# Designing an antibody against a Halococcus output domain

The target is a halobacterial output domain-containing protein from Halococcus: MSTTESLTNRERVENALAALLETDENGNSYRYFRASDLNDIDPEVSGAIAGSHLPTIEEESPLSNGLVVDRYTDTDCGPTLWTVRREQ

The starting antibody Fv, with heavy (H:) and light (L:) chains each numbered sequentially: VH: EVQLVESGGGVVQPGGSLRLSCVASGFTVSSYVMNWVRQAPGKGLEWVAFVIGKGGNQYYAESVRGRFTISRDDSKNTVFLQMDSLRPEDTAIYYCAKEIHIYDGGDELIGMYHWGQGTLVTVSS VL: QSALTQPASVSGSPGQSITISCTGTSSDVGFLDYVSWYRQHPGEAPKAIIFDVSKRASGISNRFSGSKFGNTASLTISGLQAEDEADYYCAALGRNIPSLFGGGTKVTVL

In silico complex, binder last:
């Protein structure tokens, strides 16, 4: 019987970000996304879950796996548009 | 009010290098996404690179990644484009453009509202 | 990435209306509602005329209007005037590019 390990919400968001980069059909080095777009990658990652972690992920970028997350828009009142890429 | 002035264009042989400058006035470059956009003679517009205002991370079109470097000097309110390993297809007028991100009643305007006059780069043998 | 598809040229007589199409994919024009239009007179830098599909830039006449349906955006110029003769470019924010430009449309006023 295999053992299934539970992922934290932060780990799910980071995995969804890495997977988002891998779904680019053109192989481009970065992507724009909204927090809600991560739900299309992992149904357990709601827009609220993603949104609660993305600011901290941005501040800690580059992450140990090489991901870099930036806030593209700077407004508090509309949906934030983010970018994700790999380091260099 | 807002002004962007590009300079540093010229004629260079393939494989050569040039450094473009964009001096800004009327706003602080580190508060906005700043872009380089190019236009080959008789052709359309092509986005080249931008630098994020907060944090200063750089983003590139695939056609220039690894050869061009965008940067800025906040003390001089200036954005740069270092172009290395230049090719004939890099021949273009290079424009500096300020991204606009304005909240307007639940809408956010995104686009390149302010443009410089451009500087011509010619790569030929 | 391929440029967005625009007609190479469009012409009209003074006072008429013309429409310029801009067709992309779900990864760009169909991605979000960040479609912009730029006008470029010969020898000049581009000038923004429309943001966010339909919002006119400051100082742009209400003769200019924009719309989008699916993966196609449209710019309409009503009451065509001589100064409208220029090149027009659409641009869309794509999933991996801040401005994917169209190939441009030359507008001629007859």
């Amino acid at each position: 019987m295999s053992t299934t390990e539970s992922l934290t919400n932060r780990e799910r968001v980071e995995n969804a970000l890495a997977a988002l980069l891998e779904t680019d059909e053109n192989g481009n080095s970065y992507r724009y996304f909204r927090a809600s777009d991560l739900n299309d990658i992992d149904p357990e990652v709601s827009g609220a879950i993603a949104g609660s972690h993305l600011p901290t992920i941005e501040e800690e970028s580059p992450l140990s796996n090489g991901l870099v997350v930036d806030r593209y828009t700077d407004t508090d009142c509309g949906p934030t548009l983010w970018t994700v890429r790999r380091e260099q | 009010e807002v002004q962007l002035v590009e300079s540093g264009g010229g004629v260079v042989q393939p494989g050569g290098s040039l450094r473009l400058s964009c001096v800004a006035s009327g706003f602080t470059v580190s508060s906005y996404v700043m872009n380089w956009v190019r236009q080959a003679p008789g052709k359309g517009l092509e986005w080249v690179a931008f630098v994020i205002g907060k944090g200063g991370n750089q983003y590139y079109a695939e056609s220039v990644r690894g050869r061009f470097t965008i940067s800025r000097d906040d003390s001089k309110n200036t954005v740069f484009l270092q172009m290395d390993s230049l090719r004939p297809e890099d021949t273009a007028i290079y424009y500096c453009a300020k991204e606009i991100h304005i909240y307007d009643g639940g809408d956010e305007l995104i686009g390149m509202y302010h443009w410089g006059q451009g500087t011509l780069v010619t790569v030929s043998s | 990435q391929s440029a967005l598809t625009q007609p190479a040229s469009v012409s009209g007589s003074p006072g008429q209306s013309i429409t310029i199409s801009c067709t992309g994919t779900s990864s760009d024009v169909g991605f979000l509602d960040y479609v912009s239009w730029y006008r470029q007179h010969p020898g000049e830098a581009p000038k923004a005329i429309i943001f966010d599909v339909s919002k006119r830039a400051s100082g742009i006449s209400n003769r200019f209007s924009g719309s989008k349906f699916g993966n196609t955006a449209s710019l309409t110029i009503s009451g065509l005037q001589a100064e409208d003769e220029a090149d027009y470019y659409c641009a869309a924010l794509g999933r991996n590019i801040p401005s994917l430009f169209g190939g441009g449309t030359k507008v001629t006023v007859l």

All structures and effects on binding here are computational predictions, not measurements.

## 1. H:E108P

H:Glu108, in CDR-H3, rests against target Thr73 and Thr75. Is there any binding penalty for proline?

Result: None is predicted, and no bonus either. Proline still touches Thr73, so the acid and the Thr75 contact seem dispensable. The starting design remains the running best.

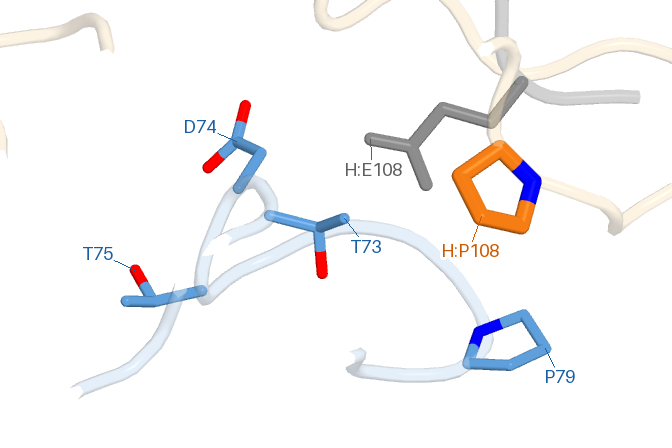
H:E108P near target Thr73, Asp74 and Thr75, with the old side chain gray, the new orange and target residues blue. These views use one predicted model apiece and draw its polar contacts as dashes; a bond that most other predictions lack is treated as absent in the text.

## 2. H:H101Y

H:His101, in CDR-H3, grazes target Thr73 and Asp74. Which way does tyrosine shift affinity?

Result: Neither way; predicted affinity is about the same. Tyrosine finds no lasting contact, but there was probably little to lose. Histidine stays.

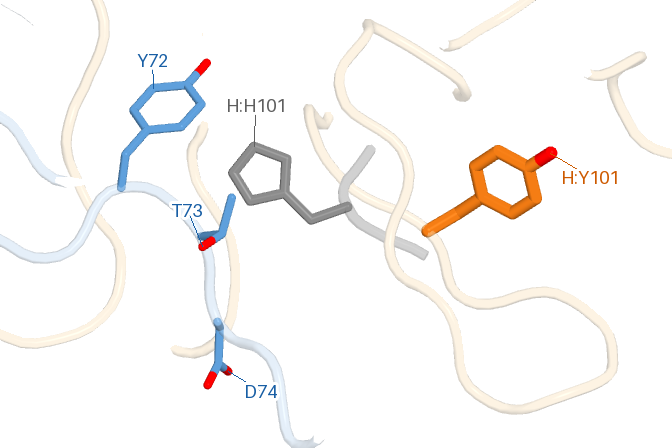
H:H101Y near target Tyr72, Thr73 and Asp74.

## 3. L:P98S

L:Pro98, in CDR-L3, lies against target Tyr32. Does serine impair binding?

Result: No, modelled binding is left intact. Serine packs and hydrogen-bonds with Tyr32, and its backbone bonds to target Tyr30. These bonds may only repay the cost of displacing water and loosening the loop. Proline stays.

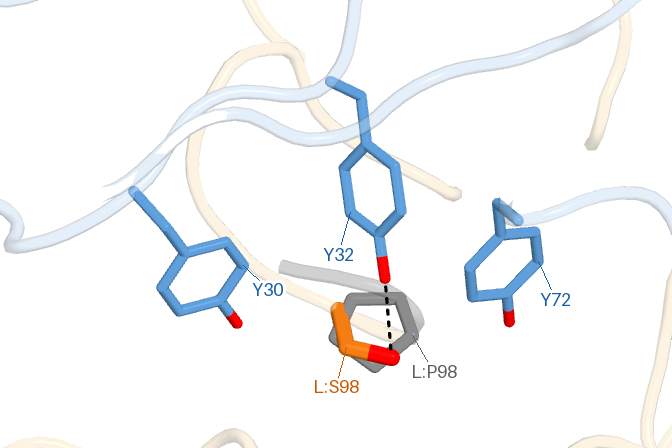
L:P98S near target Tyr30 and Tyr32.

## 4. H:D107S

H:Asp107, in CDR-H3, has no stable contact with the target. Does serine make a better, worse or equivalent binder?

Result: A better one, by prediction, and the new running best. Serine makes no stable contact either. L:Asn96 gains a bond to target Tyr30's backbone, but did so in variant 2 without benefit. Shedding a negative charge may ease repulsion from this acidic target.

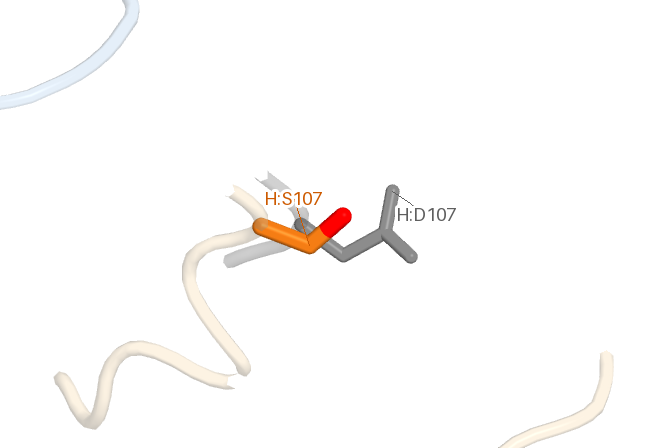
H:D107S, with no target residue close enough to draw.

## 5. H:G55K

H:Gly55, in CDR-H2, makes no lasting target contact. Does lysine carry a penalty?

Result: No, it brings a large predicted bonus and joins H:D107S in the running best. Lysine hydrogen-bonds to the backbone of target Glu58, Glu59 and Ser61, where an acidic helix ends. Exposed carbonyls there plausibly welcome a long, positive side chain. H:Arg65 also gains a bond to target Tyr30, though some light-chain contacts lapse.

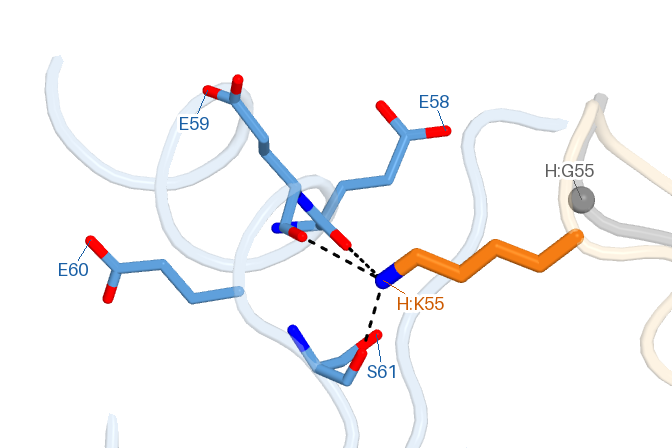
H:G55K near target Glu58, Glu59, Glu60 and Ser61.

## 6. L:F31H

L:Phe31, in CDR-L1, only brushes target Arg34 and Asp37. In which direction does histidine move affinity?

Result: Downward; predicted affinity drops sharply. Histidine still brushes Asp37, while H:Arg65 loses target Tyr30. Such faint local contacts hardly explain the drop; phenylalanine may support the binder's own loops.

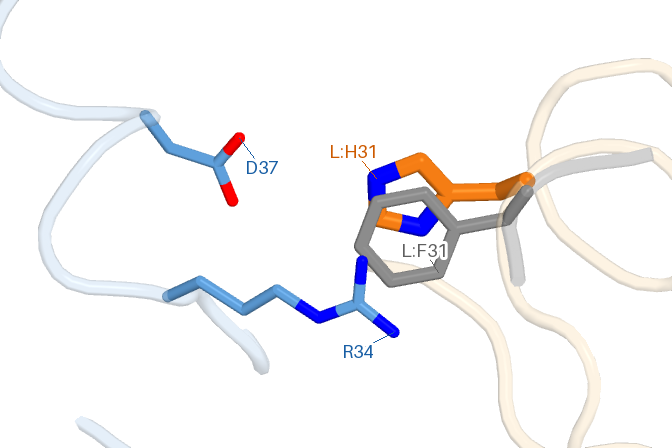
L:F31H near target Arg34 and Asp37.

## 7. H:Y59M

H:Tyr59, in CDR-H2, packs against target Tyr30, Thr83 and Arg85, and hydrogen-bonds to Thr83. Does methionine impair binding?

Result: Yes, severely in the model. Methionine keeps Tyr30 and Arg85 but loses Thr83, and the binder shifts. A flexible chain apparently cannot stand in for a rigid ring tipped with a hydroxyl.

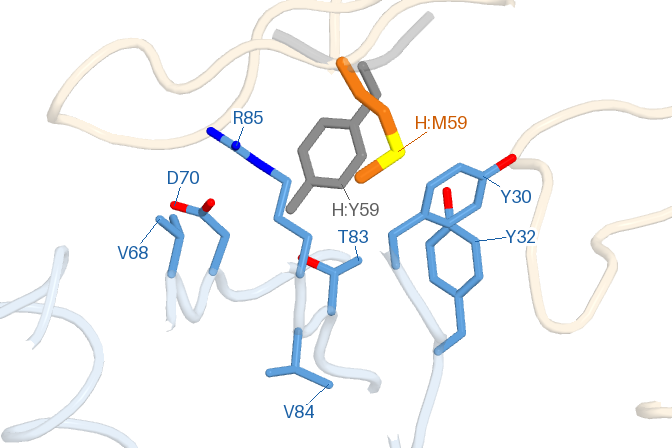
H:Y59M near target Tyr30, Thr83 and Arg85.

## 8. H:Y59N

Asparagine now replaces the same tyrosine, which spans target Tyr30, Thr83 and Arg85. Better binder, worse or equivalent?

Result: Far worse, as computed. Only Tyr30 stays in contact, and the binder shifts again. Asparagine can hydrogen-bond but is probably too short, so both variants suggest a need for tyrosine's reach and shape.

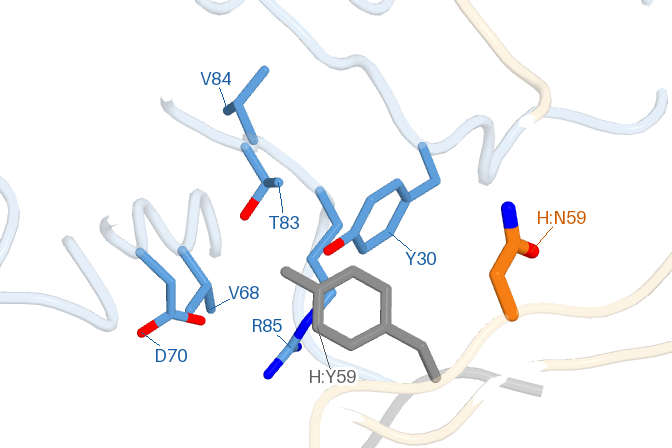
H:Y59N near target Tyr30, Thr83 and Arg85.

## 9. H:I52E

H:Ile52, in CDR-H2, sits against target Asp70 and Tyr72. Is there a penalty for glutamate?

Result: Yes, a predicted penalty. The binder docks differently, with glutamate against target Tyr30. The original site likely disfavors an acid beside Asp70 in place of a snug hydrophobic group.

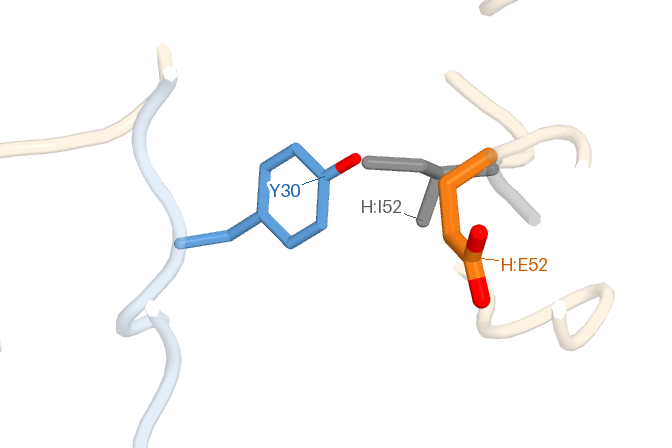
H:I52E near target Tyr30, with the old binder laid onto the new pose.

## 10. H:Q58R

H:Gln58, in CDR-H2, hydrogen-bonds through its backbone to target Arg85. Which way does arginine take affinity?

Result: Steeply downward, by prediction. The bond disappears, and arginine merely skims target Arg85 and Gln88. Repulsion between the two arginines is a plausible cause: even an acidic target has positive spots.

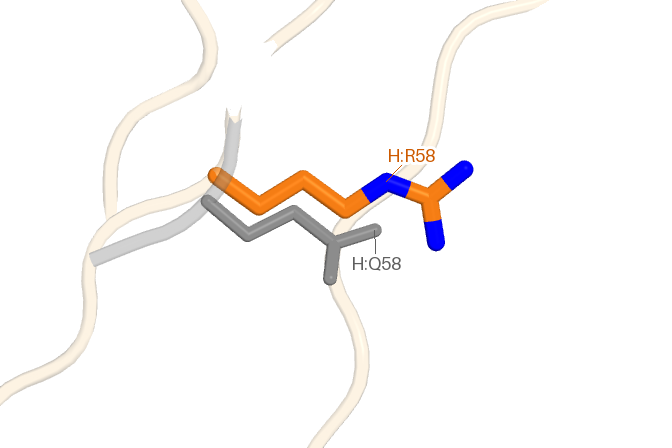
Close-up of H:Q58R.

## 11. L:F31V

Back in CDR-L1, L:Phe31 lightly touches target Arg34 and Asp37. Does valine impair binding?

Result: Yes, predicted binding is impaired, though less than with histidine. Valine holds no steady contact, and neighboring L:Leu32 loses Arg34. Both variants fit a supporting role for a large nonpolar ring.

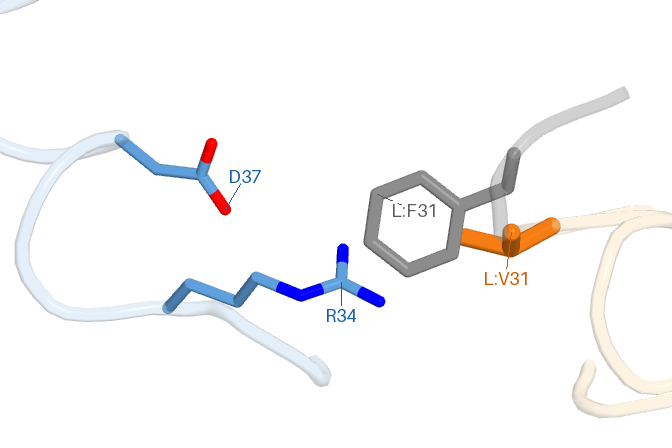
L:F31V near target Arg34 and Asp37.

## 12. H:V33W

H:Val33, in CDR-H1, packs against target Tyr72. Is the tryptophan variant better, worse or equivalent?

Result: A much worse predicted binder. No reliable docking arrangement emerges, so new contacts cannot be assigned. Tryptophan probably overfills the space around Tyr72.

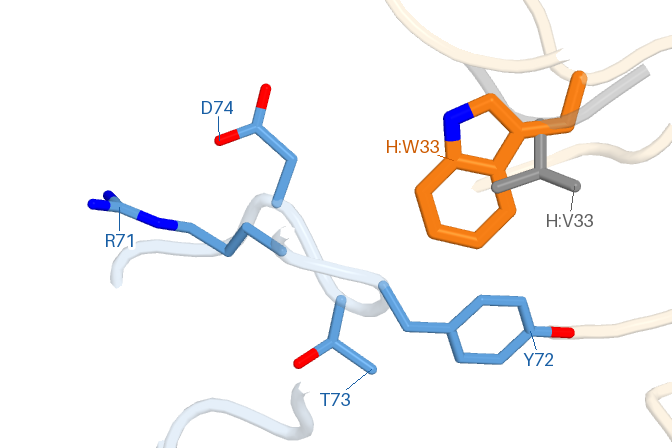
H:V33W near target Arg71, Tyr72, Thr73 and Asp74.

## 13. H:N57L

H:Asn57, in CDR-H2, touches target Val68 and Asp70 and hydrogen-bonds to the latter. Any penalty from leucine?

Result: Yes, a heavy one in the model. The binder shifts, leucine lands on target Arg85, and H:Ile52 loses Asp70 too. Leucine is similar in size but cannot donate a side-chain hydrogen bond, which Asp70 likely needs.

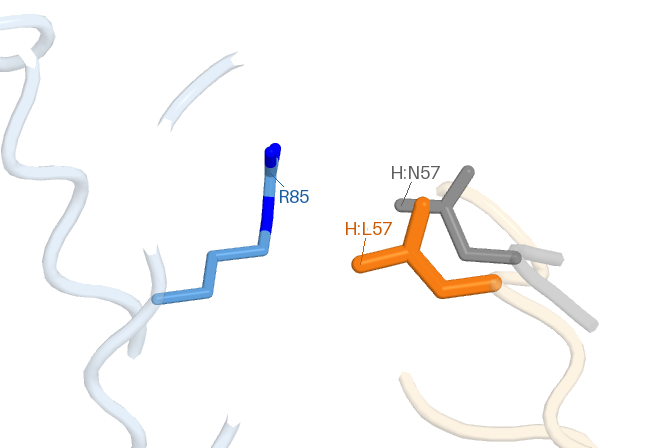
H:N57L near target Arg85, with the old binder laid onto the new pose.

## 14. L:I97T

L:Ile97, in CDR-L3, nestles against target Tyr30, Arg31, Tyr32 and Thr83, with a backbone-to-backbone hydrogen bond to Tyr30. Where does threonine send affinity?

Result: Downward; computed affinity falls. Threonine only grazes the two tyrosines, and the backbone bond is gone. It is branched like isoleucine, but probably too small and polar to fill the site.

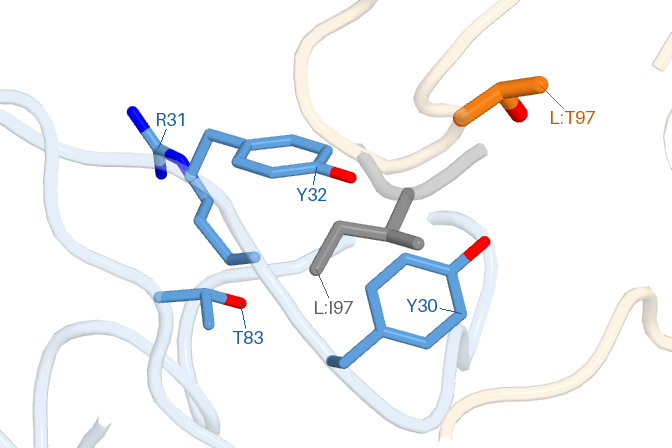
L:I97T near target Tyr30, Arg31, Tyr32 and Thr83.

## 15. H:I52L

Leucine now replaces its isomer H:Ile52, which contacts target Asp70 and Tyr72. Does this impair binding?

Result: Yes, binding is predicted to weaken. Leucine keeps both contacts, so they do not explain the loss. Elsewhere, H:Arg65 loses target Tyr30 and H:Ile100 loses Tyr72. Isoleucine's exact shape may matter as well as its lack of charge.

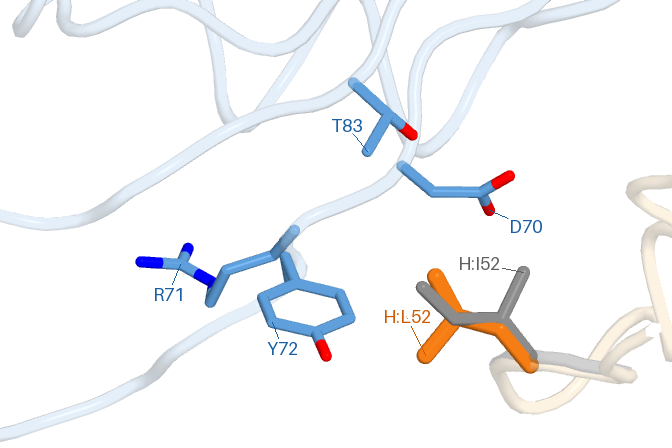
H:I52L near target Asp70 and Tyr72.

## 16. L:I97F

Phenylalanine takes the place of L:Ile97, among target Tyr30, Arg31, Tyr32 and Thr83. Better, worse or equivalent?

Result: A worse binder, by prediction. Like threonine, the ring makes only glancing contact with the tyrosines, and the backbone bond is lost. With smaller and larger residues both falling short, the site seems to select for fit.

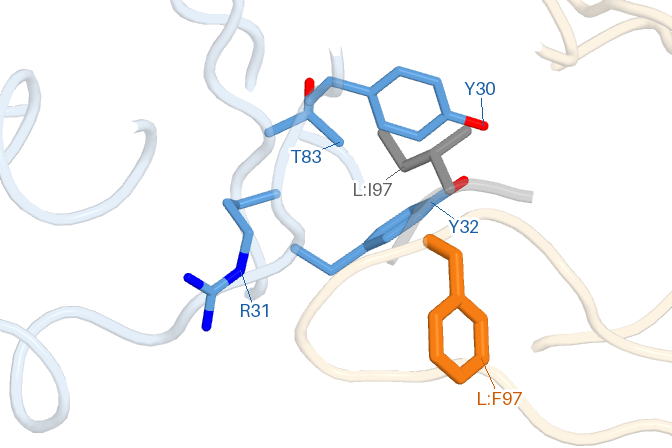
L:I97F near target Tyr30, Arg31, Tyr32 and Thr83.

## 17. H:Q58W

H:Gln58 holds target Arg85 through a backbone hydrogen bond. Is there a penalty for tryptophan?

Result: None; the model gives a bonus, and this becomes the running best. Tryptophan keeps the bond and adds packing against target Tyr30 and Arg85, while H:Arg65 gains a bond to target Gln88's backbone. A neutral aromatic face likely suits the positive Arg85 where another arginine does not.

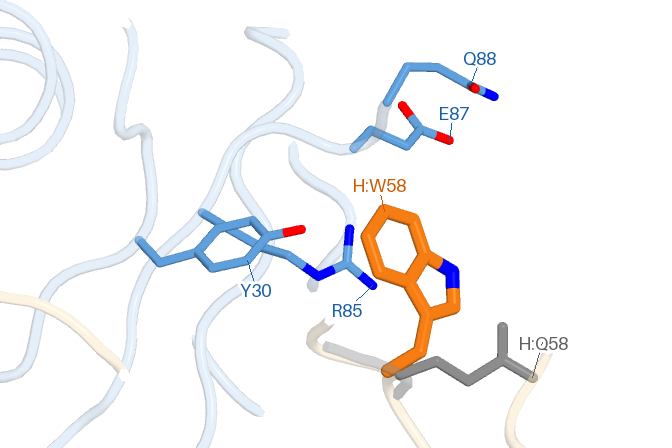
H:Q58W near target Tyr30, Arg85, Glu87 and Gln88.

## What this target wants

The best design overall carries H:G55K/Q58W/D107S and is predicted to bind far better than the start, with a confidently modelled interface: VH: EVQLVESGGGVVQPGGSLRLSCVASGFTVSSYVMNWVRQAPGKGLEWVAFVIGKKGNWYYAESVRGRFTISRDDSKNTVFLQMDSLRPEDTAIYYCAKEIHIYDGGSELIGMYHWGQGTLVTVSS VL: QSALTQPASVSGSPGQSITISCTGTSSDVGFLDYVSWYRQHPGEAPKAIIFDVSKRASGISNRFSGSKFGNTASLTISGLQAEDEADYYCAALGRNIPSLFGGGTKVTVL

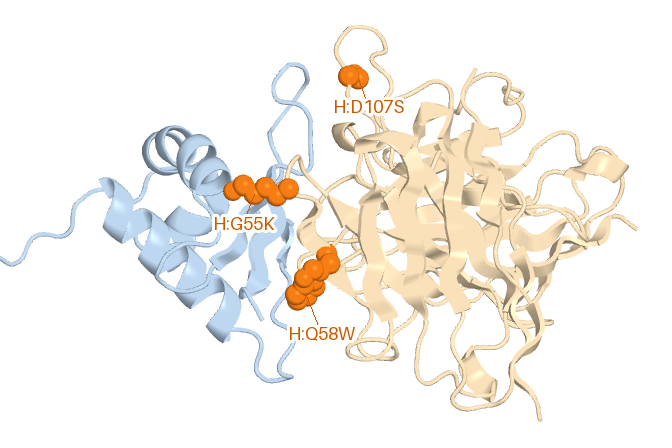
The final complex, with the target pale blue, the binder pale orange and changed side chains as orange spheres.

The predictions favor an interface carried largely by CDR-H2. They call for lysine at H:55 to meet the target's acidic helix end, a hydrogen-bond donor such as H:Asn57 for target Asp70, and aromatic H:Trp58 and H:Tyr59 against target Tyr30 and Arg85, with the tyrosine also bonding to Thr83.

Compact, branched hydrophobic residues are favored at H:Val33 and H:Ile52 beside target Tyr72, and at L:Ile97 against target Tyr30 to Tyr32. L:Phe31 is worth keeping despite its slight contact, and neutral serine is preferred to aspartate at H:107. H:101, H:108 and L:98 each tolerate the one replacement tried in the starting design.

The predictions argue against like charges beside target Asp70 or Arg85, extra bulk at H:33, losing the hydrogen bonds at H:57 and H:59, and reshaping either isoleucine, even with a change as mild as leucine at H:52.